Client: My target is a bacterial NadR/Ttd14 AAA domain-containing protein, possibly just one domain of it: MLDKINKRVVLAGGPSTGKTSIINKLKSKNFCCFDEAAREILDKFKLKGLEFKNDPYEISNEIFIKRDIDYNKANLLKCKKNVVFYDRGIHEITAYLNSINMSSDYWNNLPKKYIYDLIFIFNPWEEIYTKDENRIENFSDAKKISPFIHRVYEESGINLIEVPNIGINERINFILKNT

The starting binder is a nanobody: QVQLQESGGGLVAAGGSLRLSCAASGNTSGIILVGWYRQAPGKERELVASIHRRDLPYYADSVKGRFTISRDNAKNTVYLAMASLKPEDTAVYYCAAYDLTNDYFSLGDPRSYDYWGQGTQVTVSS

The two are predicted to dock like this:
């Protein structure tokens, strides 16, 4: 709020929605980007023999701490065009918990303390998912969580833009034009 | 810089209670998380409890239900209330703080914590 220098822009969406390619392209154009926080944390818990579905609150706490750190780091950075991109936002923790029937008052209220300036939503794209068995499972997961991601951001009142299912360069141009 | 000072350690009988304090001084504006580590003789330091500046606590399984972490922002102090103490809790207890400017964060990894106190001894007699 005070001393804010950078616009906080979230690339939101379920797994395997093509966001990684977009983030990498934005980085190659020298934009400030914060990588997906959950991958490293999920890998750590998997090595301990813990699965996210079995310990969703403990894992959610650690993802929140990392996303909170990244949220506040935007105030410390000098970034191209005064914008910072996030690969998912804090609100998506609540979305995931709701999608597995693990909602709570704490997680429903915590995202209200965080204000992103703009949300780009990446929707599941069937052509990306239909070429092998693992991708079919990922598509089902992406379809399940997508409405919960829409809802948590819509309820927050943050400006929300759906990214069309078009090629990588066109999506980059769309994002930069609308940022 | 941040300086951390532990206090409240001592000798206590099994089943007893102690309250540790970690007072922070200096520029604490970047401190996101404060943790208590302990190190028993011949063992590695282990994270016992931590508290995020939004009051989200973490407890190791070995202390859940017996230890309570809390903070007093007016005093820049974090407390560890230890109850139902066991001889296995005997250790040097260290306060540690994660600063926002550190690029590395993993809960439980000592490399995440930029500032450490000198430690306070807790000895639980049987």
């Amino acid at each position: 709020m005070l001393d804010k220098i950078n616009k906080r822009v979230v690339l939101a969406g379920g797994p395997s929605t093509g966001k990684t390619s977009i983030i990498n392209k934005l980085k190659s154009k020298n934009f400030c980007c914060f990588d997906e926080a959950a991958r490293e944390i999920l890998d750590k818990f998997k090595l301990k023999g813990l699965e996210f579905k079995n310990d969703p609150y403990e894992i959610s706490n650690e993802i929140f701490i990392k996303r909170d750190i990244d949220y506040n780091k935007a105030n410390l950075l000098k970034c191209k065009k005064n914008v910072v991109f996030y690969d998912r936002g804090i609100h998506e923790i609540t979305a995931y918990l709701n999608s597995i029937n693990m909602s709570s008052d704490y997680w429903n209220n915590l995202p209200k303390k965080y204000i992103y300036d703009l949300i780009f939503i990446f929707n599941p794209w069937e052509e990306i998912y239909t070429k092998d068995e693992n991708r079919i499972e990922n598509f089902s997961d992406a379809k399940k969580i997508s409405p919960f991601i829409h809802r948590v951001y819509e309820e927050s009142g943050i400006n929300l833009i759906e990214v069309p299912n078009i090629g990588i360069n066109e999506r980059i141009n769309f994002i930069l034009k609308n940022t | 810089q941040v300086q951390l000072q532990e206090s409240g350690g001592g000798l206590v009988a099994a089943g007893g209670s102690l309250r540790l304090s970690c007072a922070a001084s200096g520029n604490t504006s970047g401190i996101i998380l404060v943790g208590w580590y302990r190190q028993a003789p011949g063992k590695e330091r282990e994270l016992v409890a931590s508290i995020h500046r939004r009051d989200l606590p973490y407890y190791a399984d070995s202390v859940k239900g017996r230890f309570t972490i809390s903070r007093d922002n007016a005093k820049n102090t974090v407390y560890l209330a230890m109850a139902s103490l066991k001889p296995e809790d005997t250790a040097v207890y260290y306060c540690a703080a994660y600063d926002l400017t550190n690029d590395y964060f993993s809960l439980g990894d000592p490399r995440s914590y930029d500032y450490w106190g000198q430690g306070t001894q807790v000895t639980v007699s049987s």

How does it sit?

Consultant: Every structure and binding effect here comes from computation rather than measurement. Numbering is sequential along each chain, not an antibody scheme.

The nanobody covers a mostly helical surface. In CDR1, Leu33 rests on target Ile65. In CDR2, His52 lies against target Phe64 and Ile65 and hydrogen-bonds to Asp68; Arg54 hydrogen-bonds to target Tyr114 beside the like-charged Lys113; and Leu56 meets target Asn61, Phe64 and Tyr106. CDR3 spans the target from Glu62 to Leu76, with its Asp103 salt-bridged to target Lys73.

Each round alters the parent sequence, meaning the best design so far.

Client: Is binding better after Y98M+S106G, or not?

Consultant: Predicted to be better, yes, so this becomes the parent sequence. In CDR3, Tyr98 lies against target Ile69, whereas Met98 only grazes Ile65. Gly106, like the serine, makes little contact. The pose shifts: binder Ile32 reaches target Ile69 and binder Arg54 reaches target Phe64 and Leu110, while binder His52 and Phe105 lose some packing. The gain may come from this resettling, but neither substitution can be credited alone.

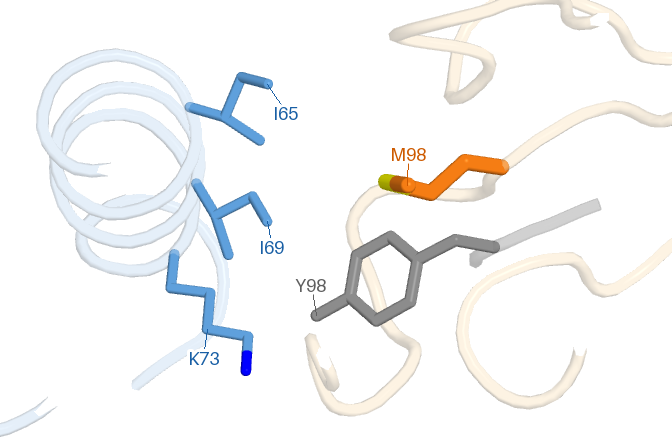
Y98M near target Ile65, Ile69 and Lys73, with the old side chain gray, the new one orange and target residues blue. In every panel, a dashed line is a polar contact in that particular model; the description keeps to bonds found in a majority of the models.

Client: What is the binding consequence of L56I?

Consultant: Reduced binding is predicted, so leucine stays. In CDR2 it touches target Asn61, Phe64, Tyr106 and Trp107, while isoleucine keeps only Phe64 and Tyr106. Branching nearer the backbone probably fits this aromatic patch less well.

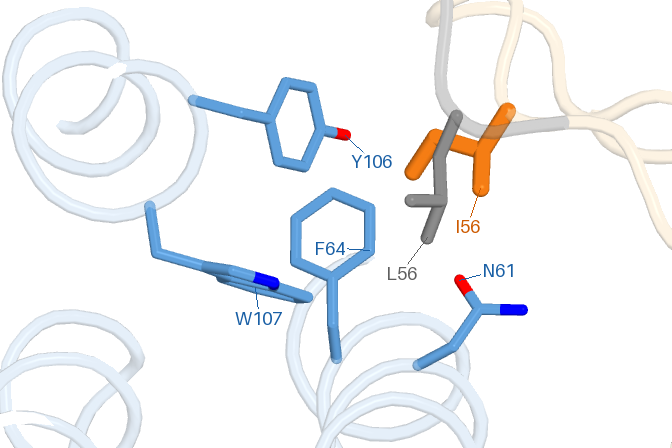
L56I beside target Asn61, Phe64, Tyr106 and Trp107.

Client: Would D55Y bind any differently from the parent sequence?

Consultant: Yes, far more weakly in the prediction, and it is dropped. Asp55 in CDR2 only brushes target Tyr106, whereas tyrosine presses against Phe64, Ile65 and Tyr106. However, binder Arg54 loses target Leu110, and binder Leu56 loses target Asn61 and Trp107. The ring seems to crowd its neighbours.

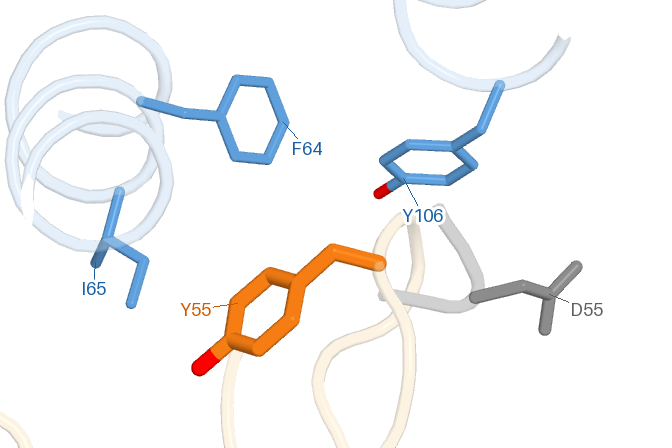
D55Y beside target Phe64, Ile65 and Tyr106.

Client: Does P57V hurt binding?

Consultant: No, it is predicted to help, and it joins the parent sequence. Pro57 in CDR2 skims target Asn61, valine has no lasting contact, and binder Leu56 loses target Trp107. The contacts don't explain this gain.

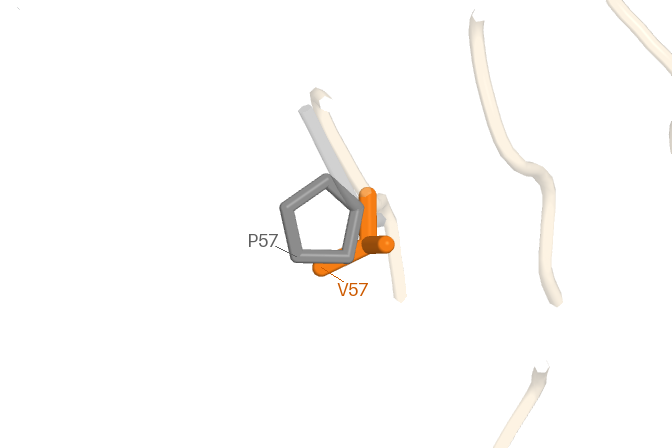
P57V, with no target residue close enough to draw.

Client: Is D103E+G106D+L107A better, worse or equivalent?

Consultant: A far worse binder by prediction, so it is set aside. In the parent sequence, these CDR3 positions lightly touch target Lys73, Lys44 and Glu62, and binder Leu107 bonds to that glutamate through a backbone hydrogen bond. The variant cannot be placed reliably. A new aspartate near target Glu62 might be repelled, but the cause isn't isolated.

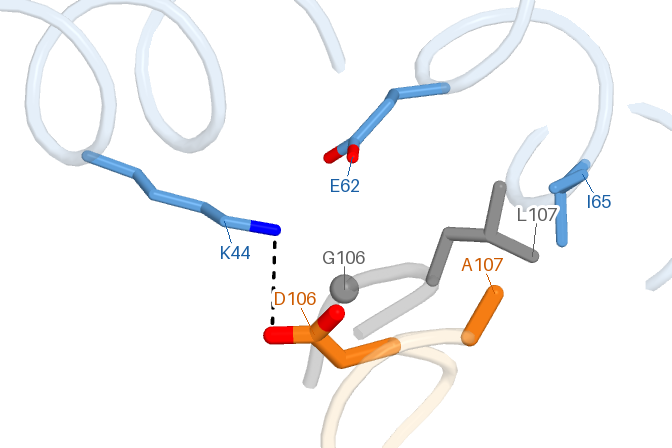
G106D and L107A near target Lys44, Glu62 and Ile65.

Client: Is binding better after L33I+N102Q?

Consultant: Not better; it is predicted to be about unchanged, and neither is kept. Either side chain at CDR1 position 33 rests on target Ile65, and either amide at CDR3 position 102 only grazes target Lys73. Similar chemistry apparently does a similar job.

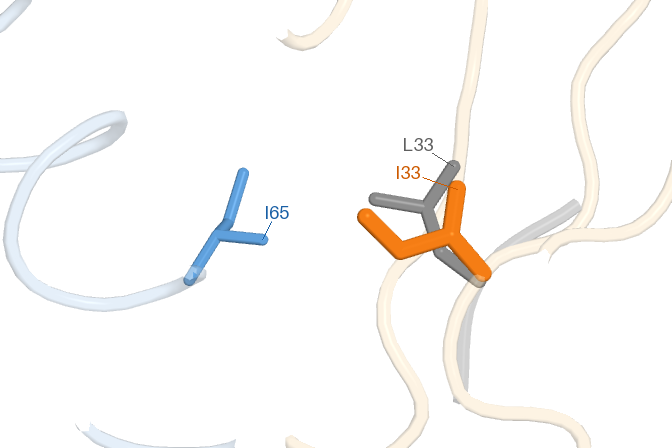
L33I beside target Ile65.

Client: Summarise what R53L+L56M+T101I does to binding.

Consultant: Predicted binding falls, and the parent sequence stands. Binder Arg53 makes a salt bridge to target Asp68 and a hydrogen bond to Asn72, neither of which a leucine side chain can supply. Binder Met56 trades target Phe64 and Tyr106 for Ile65, while position 101 stays peripheral. Binder Arg54 also loses its bond to target Tyr114. Either CDR2 substitution could be responsible.

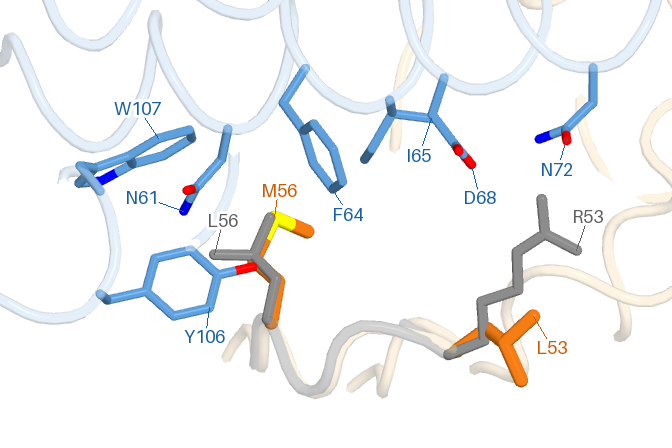
L56M and R53L among target Asn61, Phe64, Ile65, Asp68, Asn72 and Tyr106.

Client: Would Y104S change how the nanobody binds?

Consultant: Yes, it is expected to bind far more weakly, so tyrosine stays. Tyr104 in CDR3 lies across target Ile65, Lys66 and Ile69 and hydrogen-bonds to Glu62. Serine leaves only a backbone hydrogen bond with target Lys44. Even a regained salt bridge from binder Asp103 to target Lys73 fails to compensate, suggesting that the tyrosine is an anchor.

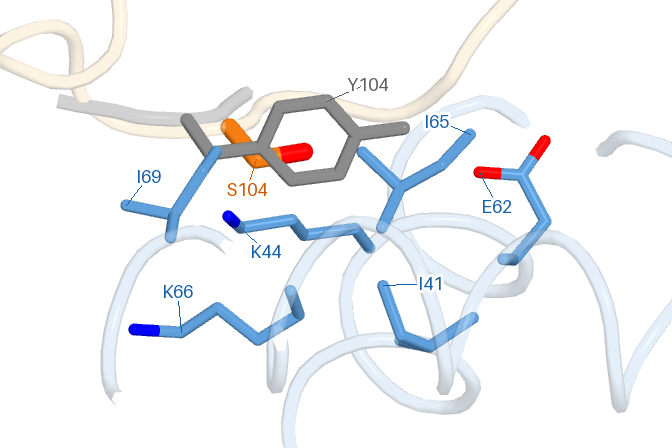
Y104S among target Lys44, Glu62, Ile65, Lys66 and Ile69.

Client: Does R53H+R54L+Y104F hurt binding?

Consultant: Yes, it hurts predicted binding and isn't carried forward. Binder His53 hydrogen-bonds to target Asp68 in place of the salt bridge. Binder Leu54 merely leans on target Tyr114, giving up arginine's hydrogen bonds and its packing against Phe64, Leu110 and Lys113. Binder Phe104 keeps the ring contacts but has no hydroxyl for target Glu62. Lost polar bonds may outweigh the packing gained elsewhere in CDR3.

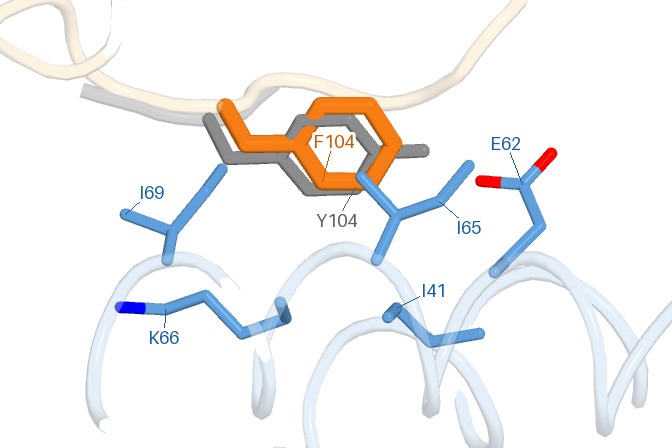
Y104F among target Ile41, Glu62, Ile65, Lys66 and Ile69.

Client: Evaluate V34M+M98L+T101D: better, worse or equivalent?

Consultant: About equivalent as modelled, so nothing is adopted. Neither residue at CDR1 position 34 holds a target contact. In CDR3, Leu98 sits more firmly on target Ile69 than methionine does, and Asp101, like threonine, only brushes target Lys73. These positions appear fairly tolerant.

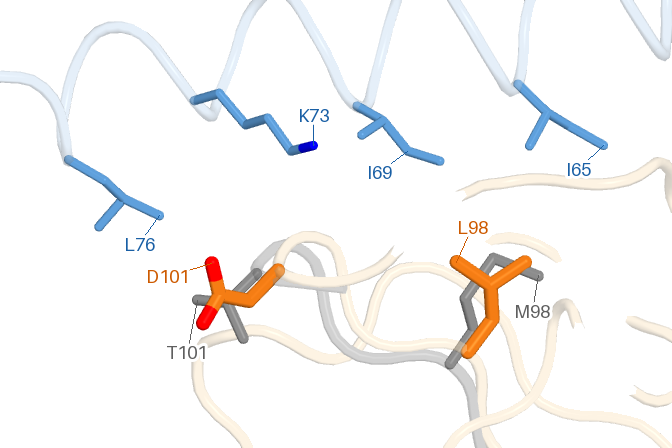
M98L and T101D near target Ile65, Ile69, Lys73 and Leu76.

Client: Is binding better after T101H+Y104R, or not?

Consultant: Not. It's predicted to be far worse, and both are dropped. Binder His101 gains packing against target Leu76, but Arg104 keeps only target Ile69 of the tyrosine's partners. Losing the ring is the likelier cause, as with serine, and a positive charge may sit poorly near target Lys66.

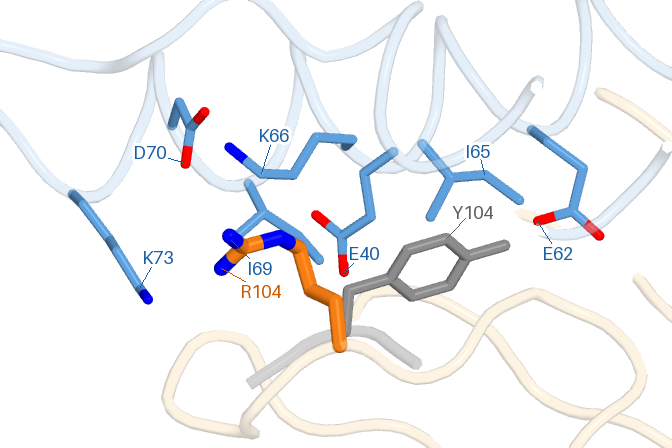
Y104R among target Glu62, Ile65, Lys66 and Ile69.

Client: What does H52Y+T101D+N102V mean for binding?

Consultant: Greatly reduced binding is predicted, so the parent sequence stands. Binder Tyr52 keeps histidine's contacts and adds target Ile65 and Ile69. Binder Asp101 stays marginal, and Val102 gains a backbone hydrogen bond with target Lys73. Yet binder Arg53 loses target Asn72, and binder Arg54 loses target Phe64 and Tyr106. The larger ring may displace CDR2, though it isn't tested alone.

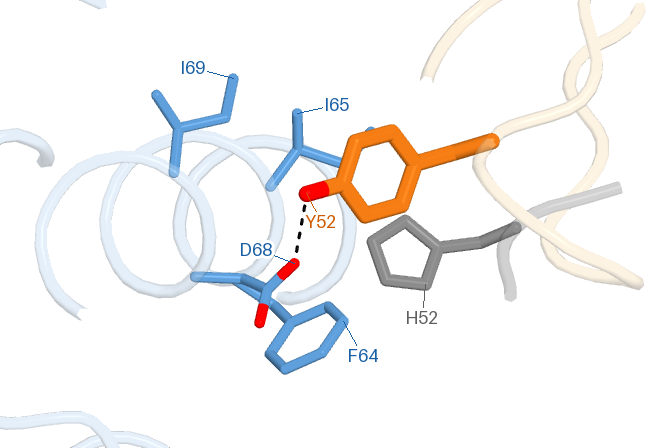
H52Y beside target Phe64, Ile65, Asp68 and Ile69.

Client: Would L56Q bind any differently?

Consultant: Yes, far more weakly by prediction, so leucine remains. Glutamine still meets target Asn61 and Tyr106 but loses Phe64. Together with the isoleucine result, this suggests the patch needs both leucine's nonpolar character and its shape.

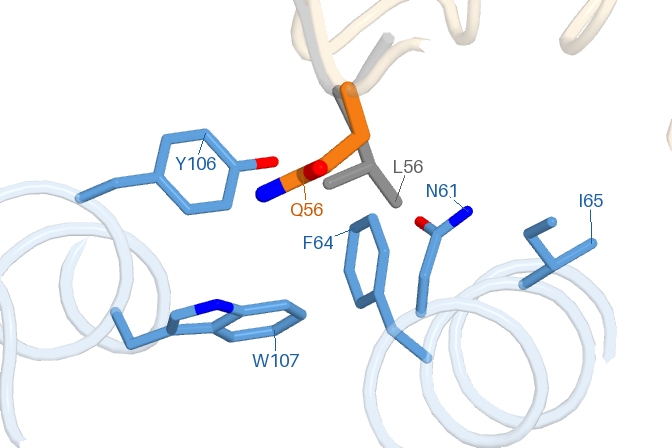
L56Q beside target Asn61, Phe64 and Tyr106.

Client: Does L33M+R53H+F105E hurt binding?

Consultant: No, it improves predicted binding and becomes the parent sequence. Binder Met33 stays on target Ile65. Binder His53 rests against and hydrogen-bonds to target Asp68, giving up the salt bridge and the bond to Asn72. In CDR3, Phe105 hardly reaches target Lys44, whereas Glu105 packs against it, forms a salt bridge with it and adds a backbone hydrogen bond with target Lys48. Matching those lysines with an acid plausibly helps, but the credit belongs to the set.

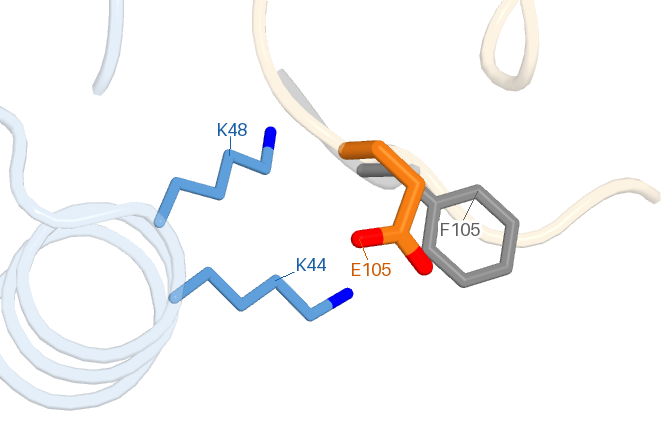
F105E beside target Lys44 and Lys48.

Client: Is R54K+L100A+Y104E better, worse or equivalent?

Consultant: Far worse in the prediction, so it is discarded. No dependable binding arrangement emerges. It replaces binder Arg54, which bonds to target Tyr114; binder Leu100, which covers target Lys73 and Leu76; and binder Tyr104, which now also reaches target Ile41. Disturbing all three probably removes too much support.

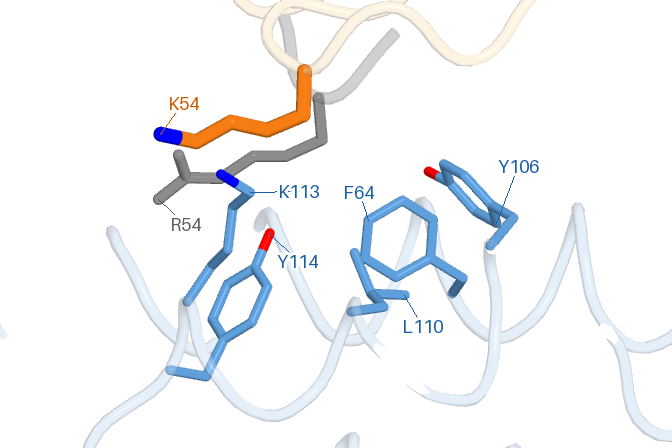
R54K, overlaid on the earlier design's pose, near target Phe64, Lys113 and Tyr114.

Client: Is binding better after R54F?

Consultant: No, it's predicted to be worse, so arginine stays. Phenylalanine lies against target Leu110, Lys113 and Tyr114 and removes the like-charge pairing, but loses Phe64 and the hydrogen bonds with Tyr106 and Tyr114. Binder His52 and His53 also lose packing against target Asp68. Arginine's bonding seems worth any repulsion.

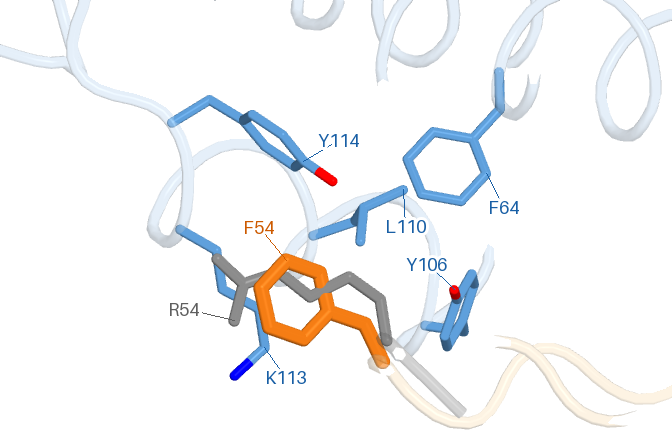
R54F among target Phe64, Tyr106, Leu110, Lys113 and Tyr114.

Client: Summarise the effect of R54Q+D55T+L100E.

Consultant: Sharply reduced binding is expected, and none is kept. The variant has no trustworthy placement, so its contacts are unknown. Glutamine may fall short of binder Arg54's partners, and glutamate may suit target Leu76 less well than leucine does. Binder Asp55 has little contact to lose.

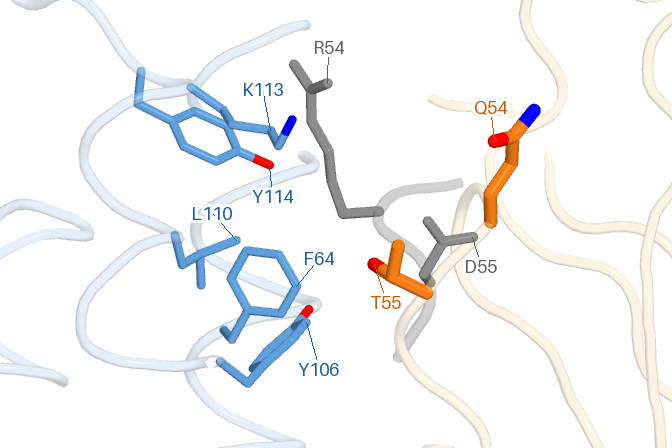
R54Q and D55T, overlaid on the earlier design's pose, near target Phe64, Tyr106 and Tyr114.

Client: Would R54I+Y104Q bind any differently from the parent sequence?

Consultant: Yes, far more weakly as computed, and it is dropped. Its position on the target is uncertain. An isoleucine side chain cannot copy arginine's hydrogen bond to target Tyr114, and glutamine lacks the ring that covers target Ile65 and Ile69, so both loops probably lose an anchor.

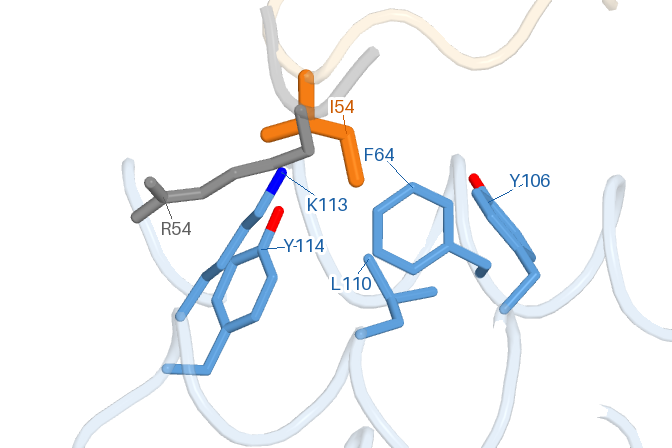
R54I among target Phe64, Tyr106, Leu110, Lys113 and Tyr114.

Client: Which design is best overall?

Consultant: The one carrying L33M+R53H+P57V+Y98M+F105E+S106G. It is predicted to bind far better than the start, with a confidently modelled interface: QVQLQESGGGLVAAGGSLRLSCAASGNTSGIIMVGWYRQAPGKERELVASIHHRDLVYYADSVKGRFTISRDNAKNTVYLAMASLKPEDTAVYYCAAMDLTNDYEGLGDPRSYDYWGQGTQVTVSS

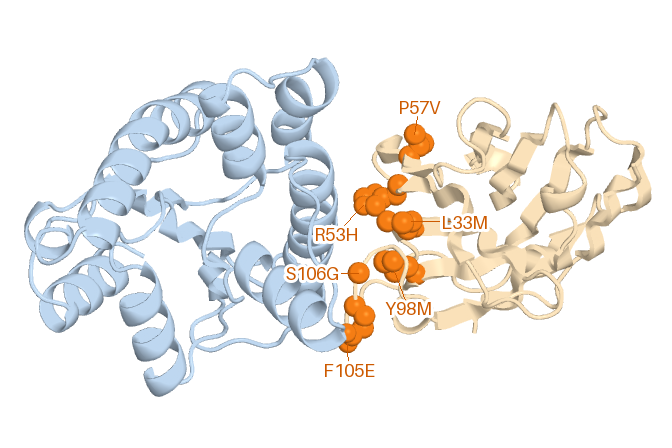
The final complex, with the target pale blue, the binder pale orange and side chains that differ from the start as orange spheres.

Client: What does this target want from a binder?

Consultant: The predictions favor nonpolar cover over target Phe64, Ile65 and Ile69, bordered by polar bonds. In CDR3, that means tyrosine at 104, with its ring on the isoleucines and a hydrogen bond to target Glu62. In CDR2, it means leucine at 56 against target Phe64 and Tyr106, and arginine at 54 reaching target Tyr114.

With less certainty, since they are tested only in combinations, the predictions favor binder histidines at 52 and 53 for target Asp68, an acid at 105 for target Lys44, leucine at 100 for target Leu76, and a nonpolar side chain at 33 for target Ile65.

On the binder, avoid small or charged replacements at 104, polar or differently branched ones at 56, nonpolar ones at 54, and bulky rings at 55 and probably 52, where added contacts come with losses for the neighbours.